The target is a MarR-family DNA-binding transcriptional regulator from Rhodobacterales: MTSSSPTQTSASSETEARFELETFLPFLLNKAAEATSQAFQPAYREGYGLSRIQWRVLAITGRYGAITARDICAIAHEEKSKVSRAVSTLTEAGHLTKTLGETDKRTEVLALTENGTALFEALGQSALQFDRDLKAALTPEKEAQFRALLSDLEAALAARAGRQDS

The starting design is an 87-residue helical minibinder: SQEEENNRLLWAALEFRAAIKFKDDKAAKKAFKELMKQLKEASDPELVLESLDVLLRFLKQQGDRYEKYAEALKEFLKEHKRRHFGQ

The site has two neighbouring parts. In one, target residues R63 and Y64 lead through a short loop, G65 to T68, into a helix carrying R70, D71 and I75. In the other, strands bearing T99 and V109 flank a polar loop running from G101 to T107. The binder's helix 1 lies against the first part, helix 3 spans both, and helix 4 reaches the polar loop.

All structures and changes in binding described here come from computation, not experiment. Each variant is built on the best design so far, called the parent, and compared with it.

The first variant combines L47Y in helix 3 with L77S in helix 4. L47 only grazes the target's R70, while L77 rests against its T103. The result is a far better predicted binder and becomes the parent. Y47 lies against target R70 and D71 and hydrogen-bonds to D71, and the binder's D44 gains a salt bridge to R70. S77 hardly reaches T103. The tyrosine, which offers both a broad ring and a hydroxyl, is the likelier contributor, although the mutations are not tested separately.

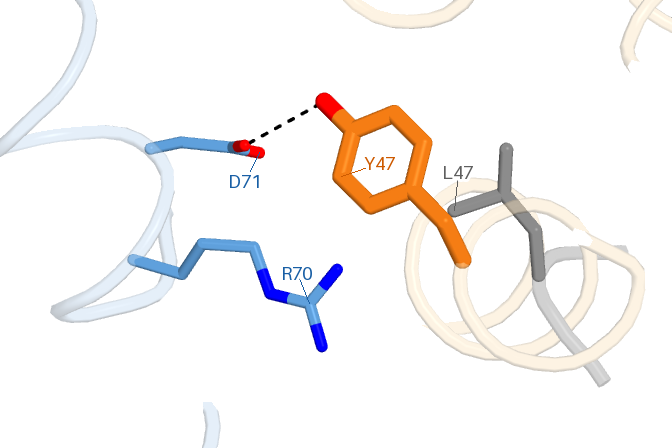
L47Y beside target R70 and D71, with the old side chain gray, the new one orange and target residues blue. Here and below, any dashes link polar atoms that lie close in one sampled model; the description keeps to bonds found in a majority of the models.

Y47M and E50K come next. Y47 holds the contacts just described, and E50 hydrogen-bonds to target T68 and pairs with R70, close to D71. The modelled interface deteriorates sharply, and the parent stays. The binder cannot be placed reliably, so there are no new contacts to read. Losing the tyrosine while putting a positive charge near R70 is a plausible cause.

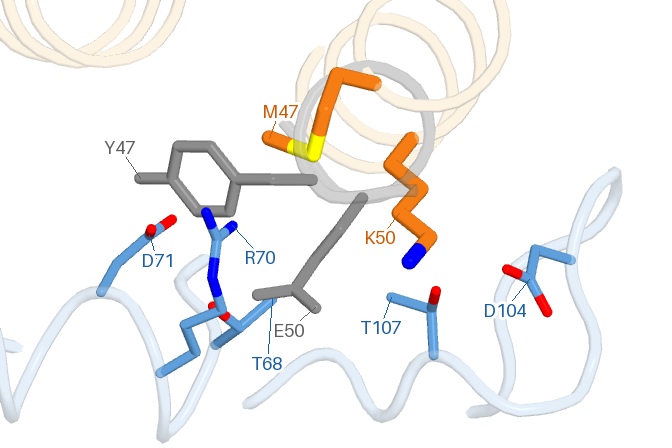
E50K and Y47M with target T68, R70, D71, D104 and T107.

R17Q and R57E replace two arginines. R17 touches target Y64 and hydrogen-bonds to the backbone of Y64 and A66; R57 lies across A66, T99 and V109, bonding to T99. The pair is predicted to stabilize the complex greatly, and both mutations are kept. Q17 preserves the backbone bonds, E57 still meets T99 and V109, and the binder's W11, A18 and K21 gain packing against target I75, Y64 and R63, respectively. Shedding bulk or positive charge may let helix 1 settle more closely, but neither mutation can take the credit alone.

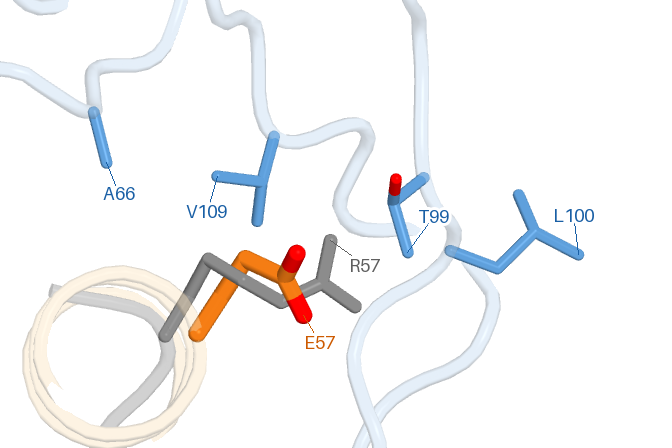
R57E among target A66, T99, L100 and V109.

E50M and E57I make two acidic positions hydrophobic. E50 contacts target T68, R70 and T107, and E57 touches T99 and V109. Predicted binding is essentially unchanged, so the parent stands. M50 keeps the packing against T68 and T107 without the hydrogen bond or salt bridge, and I57 keeps the same neighbours. Relief from repulsion by target D71 may offset the lost polar contacts.

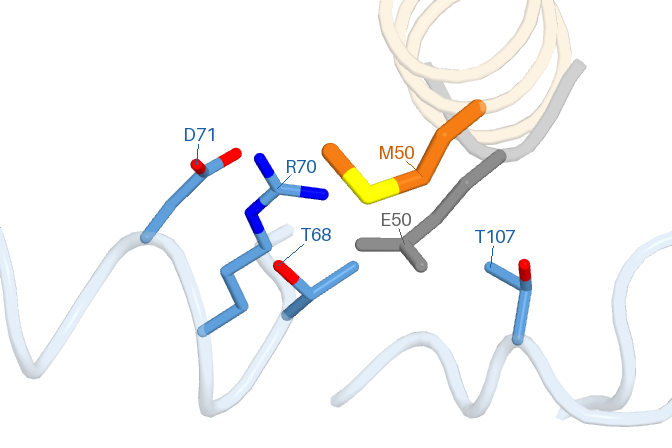
E50M near target T68, R70, D71 and T107.

In helix 1, L14F and Q17F introduce aromatic rings. L14 sits against target Y64 and I75, while Q17 bonds to the backbone of Y64 and A66. This variant is a poorer predicted binder and is set aside. F14 meets R63 and Y64 but not I75, and F17 merely leans on Y64. Phenylalanine cannot replace the amide's hydrogen bonds, which may explain the loss, together with the rearranged packing along the helix.

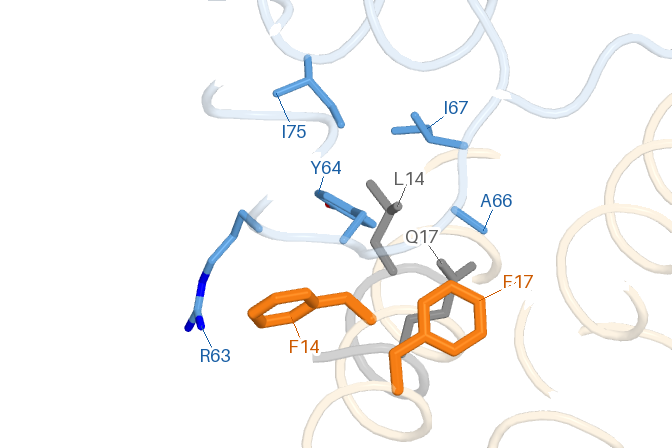
L14F and Q17F with target R63, Y64, A66, I67 and I75.

Y47M is now paired with V54I. Y47 engages target R70 and D71, and V54 rests on A66. The mutations are predicted to destabilize the complex, and neither is kept. M47 scarcely reaches R70 and loses D71, while I54 extends to T68, from which the binder's E50 disengages. Either the missing tyrosine or crowding at T68 could be responsible.

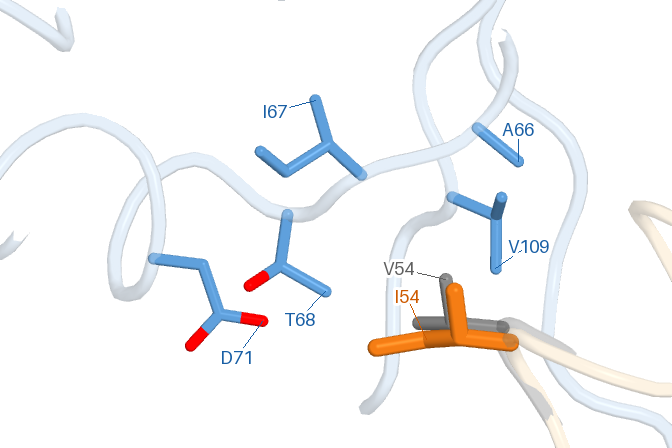
V54I beside target A66, I67, T68, D71 and V109.

The next mutations are D53A and E57Y. D53 nestles into the target's polar loop, hydrogen-bonding to the T103 side chain and the backbone of T103 and D104; E57 touches T99 and V109. The modelled interface comes out about even, leaving the parent in place. A53 touches only T107, but Y57 adds A66, and the binder's L56, K60 and K81 make new contacts with the loop. These gains may compensate for the lost bonds.

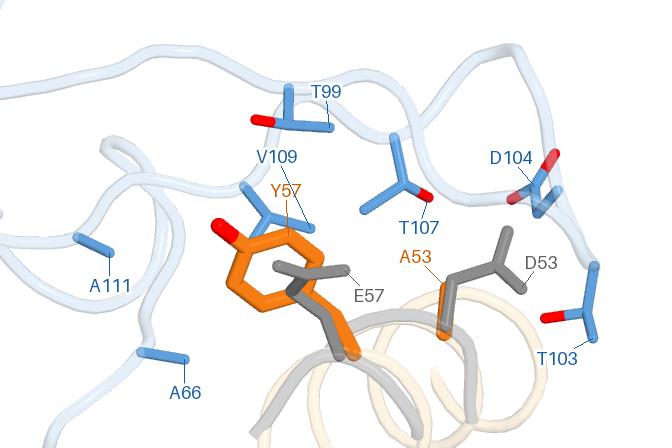
D53A and E57Y with target A66, T99, T103, D104, T107 and V109.

V54F enlarges the residue facing target A66, and K81T shortens one that touches T103. This is a much poorer predicted binder and is dropped. F54 spreads over A66, I67, T68 and V109, the binder's E50 again loses T68, and T81 has no lasting contact. More contacts need not mean a better fit: the ring probably crowds the short loop, although K81T may contribute.

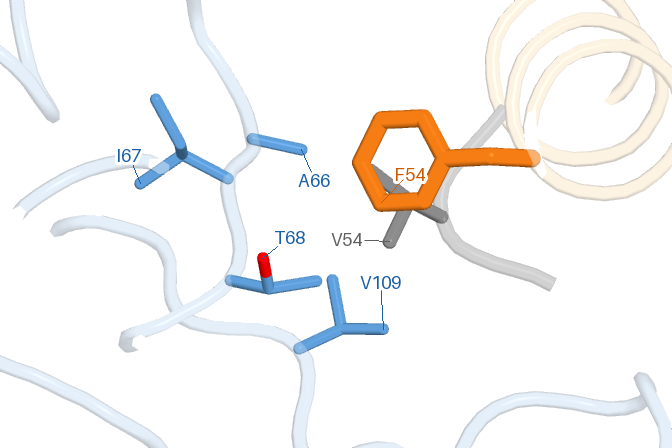
V54F against target A66, I67, T68 and V109.

L49R and V54W both alter helix 3, where L49 touches target T103 and D104 and V54 touches A66. The pair is predicted to destabilize the complex severely and is not adopted. No dependable bound arrangement emerges. The arginine's part is unknown, but all three variants with a larger residue at 54 fare worse, suggesting that space there is tight.

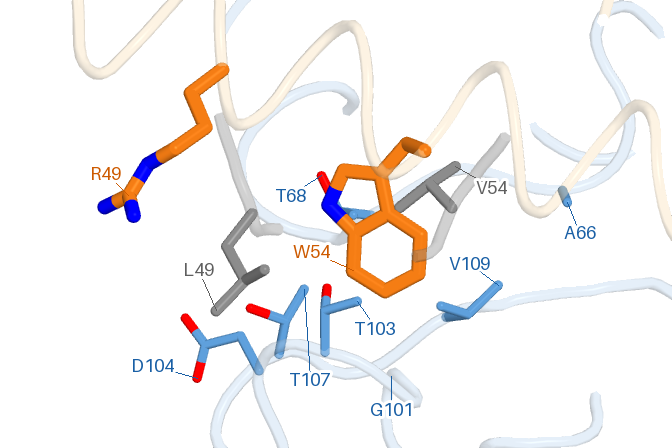
V54W and L49R with target A66, T68, T103, D104 and V109.

L49Q and E57L change polarity in opposite directions. L49 lies against target T103 and D104, and E57 against T99 and V109. Predicted binding holds steady, and the parent is retained. Q49 hydrogen-bonds to T103, while L57 keeps the glutamate's neighbours. The polar loop apparently accepts an amide in place of hydrophobic contact, and position 57 seems not to need a charge.

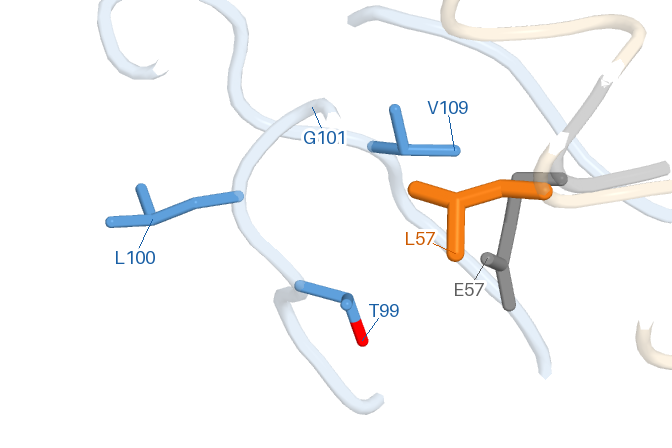
E57L near target T99, L100, G101 and V109.

D53E lengthens the acid bonded to target T103 and D104, while K81N replaces the lysine resting on T103. The variant is neither a better nor a poorer predicted binder, so the parent continues. E53 keeps those bonds and adds the backbone of E102, whereas N81 only brushes T103. The loop seems able to accommodate the extra methylene.

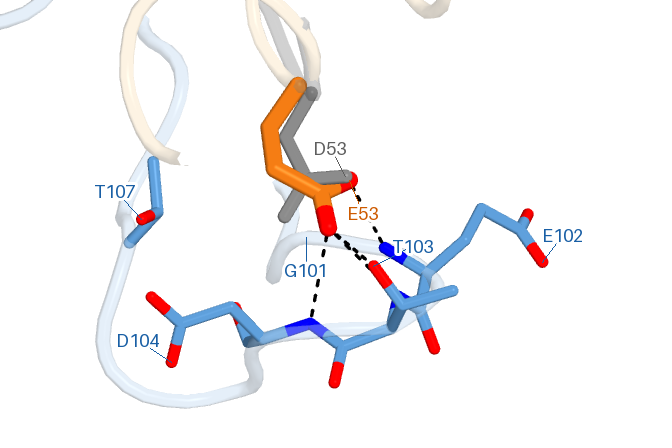
D53E with target G101, E102, T103, D104 and T107.

E46S and E50Q remove two negative charges. E46 forms a salt bridge with target R106 near D104, and E50 forms one with R70 near D71, besides touching T68 and T107. The modelled complex is about as stable as before, and neither mutation is carried forward. S46 makes no persistent contact, while Q50 hydrogen-bonds to T68 and D71. A salt bridge may be worth little when its acid also sits beside a like charge.

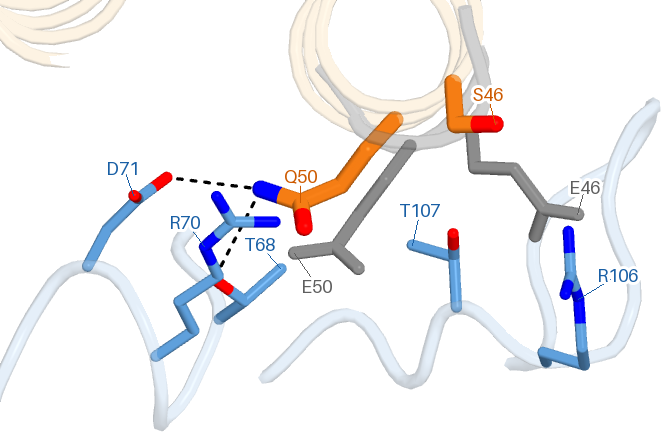
E50Q and E46S with target T68, R70, D71, R106 and T107.

F22D and F58A replace two phenylalanines. In the parent, F22 has no stable contact with the target, while F58 covers its Y64, G65 and A66. The modelled interface improves, making this the new parent. D22 forms a salt bridge with target R63, and A58 only skims Y64 and A66. The binder's Q17 gains packing against Y64, and its L49 and D53 gain hydrogen bonds to the polar loop. The charge pair may help, as may closer seating without the ring at 58; this variant cannot separate them.

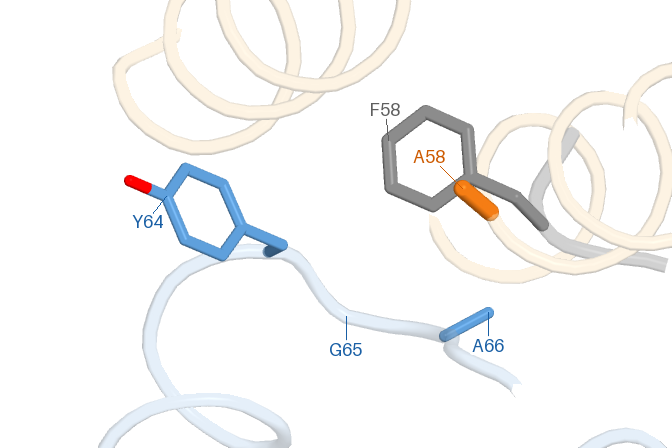
F58A beside target Y64, G65 and A66.

A18W and E50F follow. A18 touches target Y64, and E50 bonds to T68 and pairs with R70. Together they give a poorer predicted binder, which is set aside. W18 meets R63 instead of Y64, and the binder's K21 loses its bond to the backbone of target G62. F50 lies against T68, R70 and T107 without polar bonds. Since methionine and glutamine appear tolerated at 50, bulk at one or both positions is a likelier cause than lost charge.

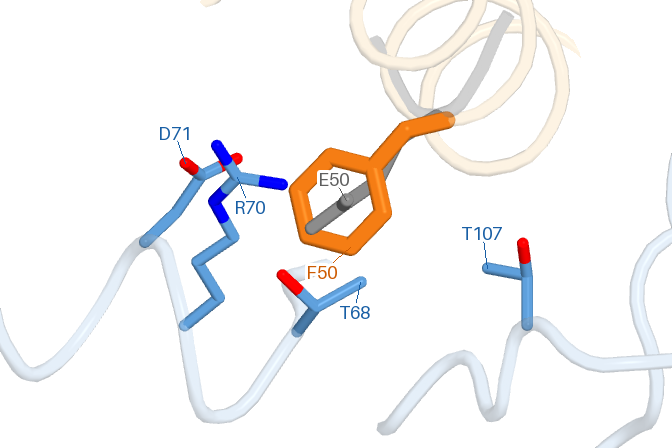
E50F near target T68, R70, D71 and T107.

L10M changes a residue touching target D71, and D53N neutralizes the acid bonded to E102, T103 and D104. There is little difference in predicted stability, and the parent remains. M10 reaches further, to A74 and I75, with no evident net benefit. N53 retains the loop hydrogen bonds, suggesting that they do not require a negative charge.

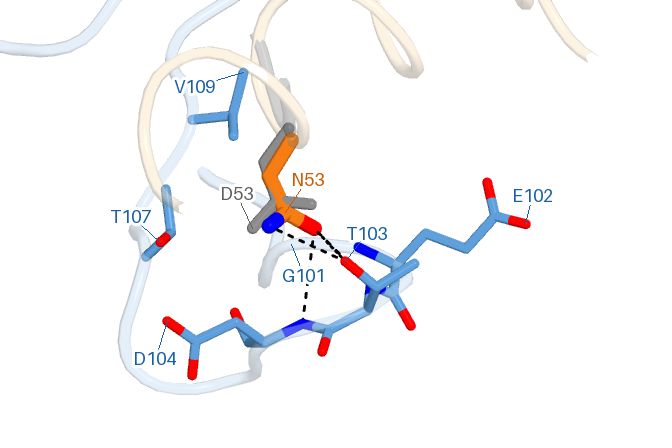
D53N with target G101 to D104, T107 and V109.

Q38R alters a helix 2 residue with no regular target contact, while E57V alters one lying against target A66 and V109. The modelled interface is about as good as the parent's, and the mutations are left behind. R38 likewise finds no steady partner, and V57 keeps both neighbours. This fits a position 57 that accepts side chains of quite different shapes.

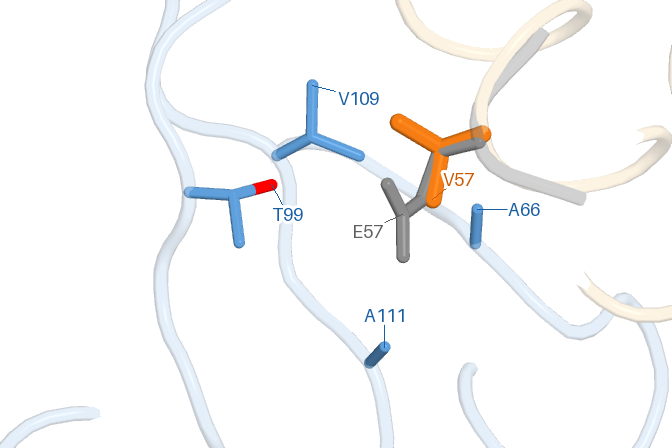
E57V among target A66, T99, V109 and A111.

E46D shortens the partner of target R106, and D53A removes the side chain bonded to E102, T103 and D104. Predicted binding stays about level, so the parent is unchanged. D46 keeps the salt bridge, A53 touches T107, and the binder's L56 again meets T103. Perhaps the aspartate's bonds only just repay the cost of taking it out of water; the contacts alone do not explain why losing them matters so little.

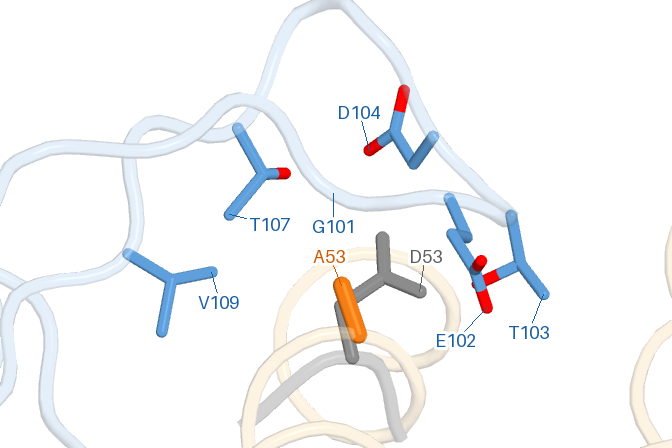
D53A with target G101 to D104, T107 and V109.

E57L and Q61M add hydrophobic side chains to helix 3. E57 touches target A66 and V109, and Q61 hydrogen-bonds to the backbone of G65. The variant is a comparable predicted binder and does not replace the parent. L57 keeps the same contacts, while M61 loses the bond but touches G65 and A111, apparently an even trade.

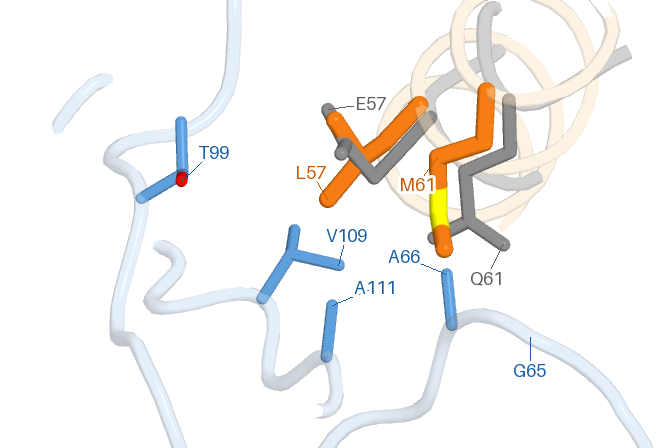
E57L and Q61M with target G65, A66, T99, V109 and A111.

The best design overall, a far better predicted binder than the start, carries R17Q, F22D, L47Y, R57E, F58A and L77S: SQEEENNRLLWAALEFQAAIKDKDDKAAKKAFKELMKQLKEASDPEYVLESLDVLLEALKQQGDRYEKYAEALKEFSKEHKRRHFGQ

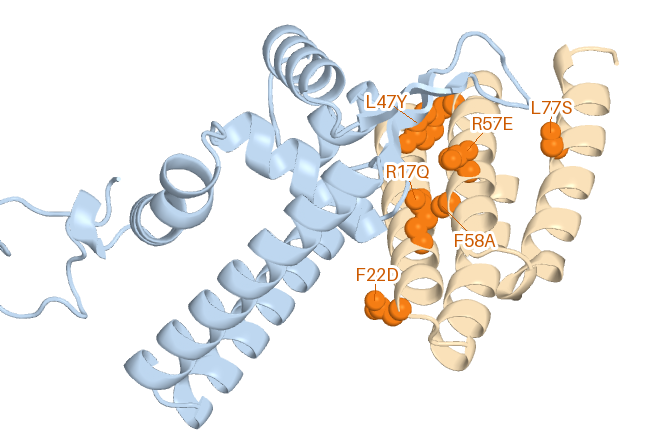
The final complex, with the target pale blue, the binder pale orange and side chains that differ from the start as orange spheres.

The predictions favor a binder that fits closely along the target from R63 to I75, although paired mutations make each single-residue preference an inference. On helix 3, they favor tyrosine at 47, against target R70 and D71, and a compact valine at 54, over A66. On helix 1, they favor leucine at 14 against target Y64 and I75, glutamine at 17 to bond with the backbone of Y64 and A66, and a small residue at 18. An acid at 22, facing target R63, is favored together with alanine at 58.

Binder positions facing the strands and polar loop are more forgiving. Position 53 accepts aspartate, glutamate, asparagine or alanine, and 46 accepts either acid or serine. Position 57 accepts glutamate, tyrosine or aliphatic residues, while 50, between the two parts of the site, accepts glutamate, glutamine or methionine. The changes to avoid are those found in poorer predicted binders: larger residues at 54, methionine in place of Y47, aromatic rings at 14 and 17 or at 18 and 50, lysine at 50, and a return to arginines at 17 and 57.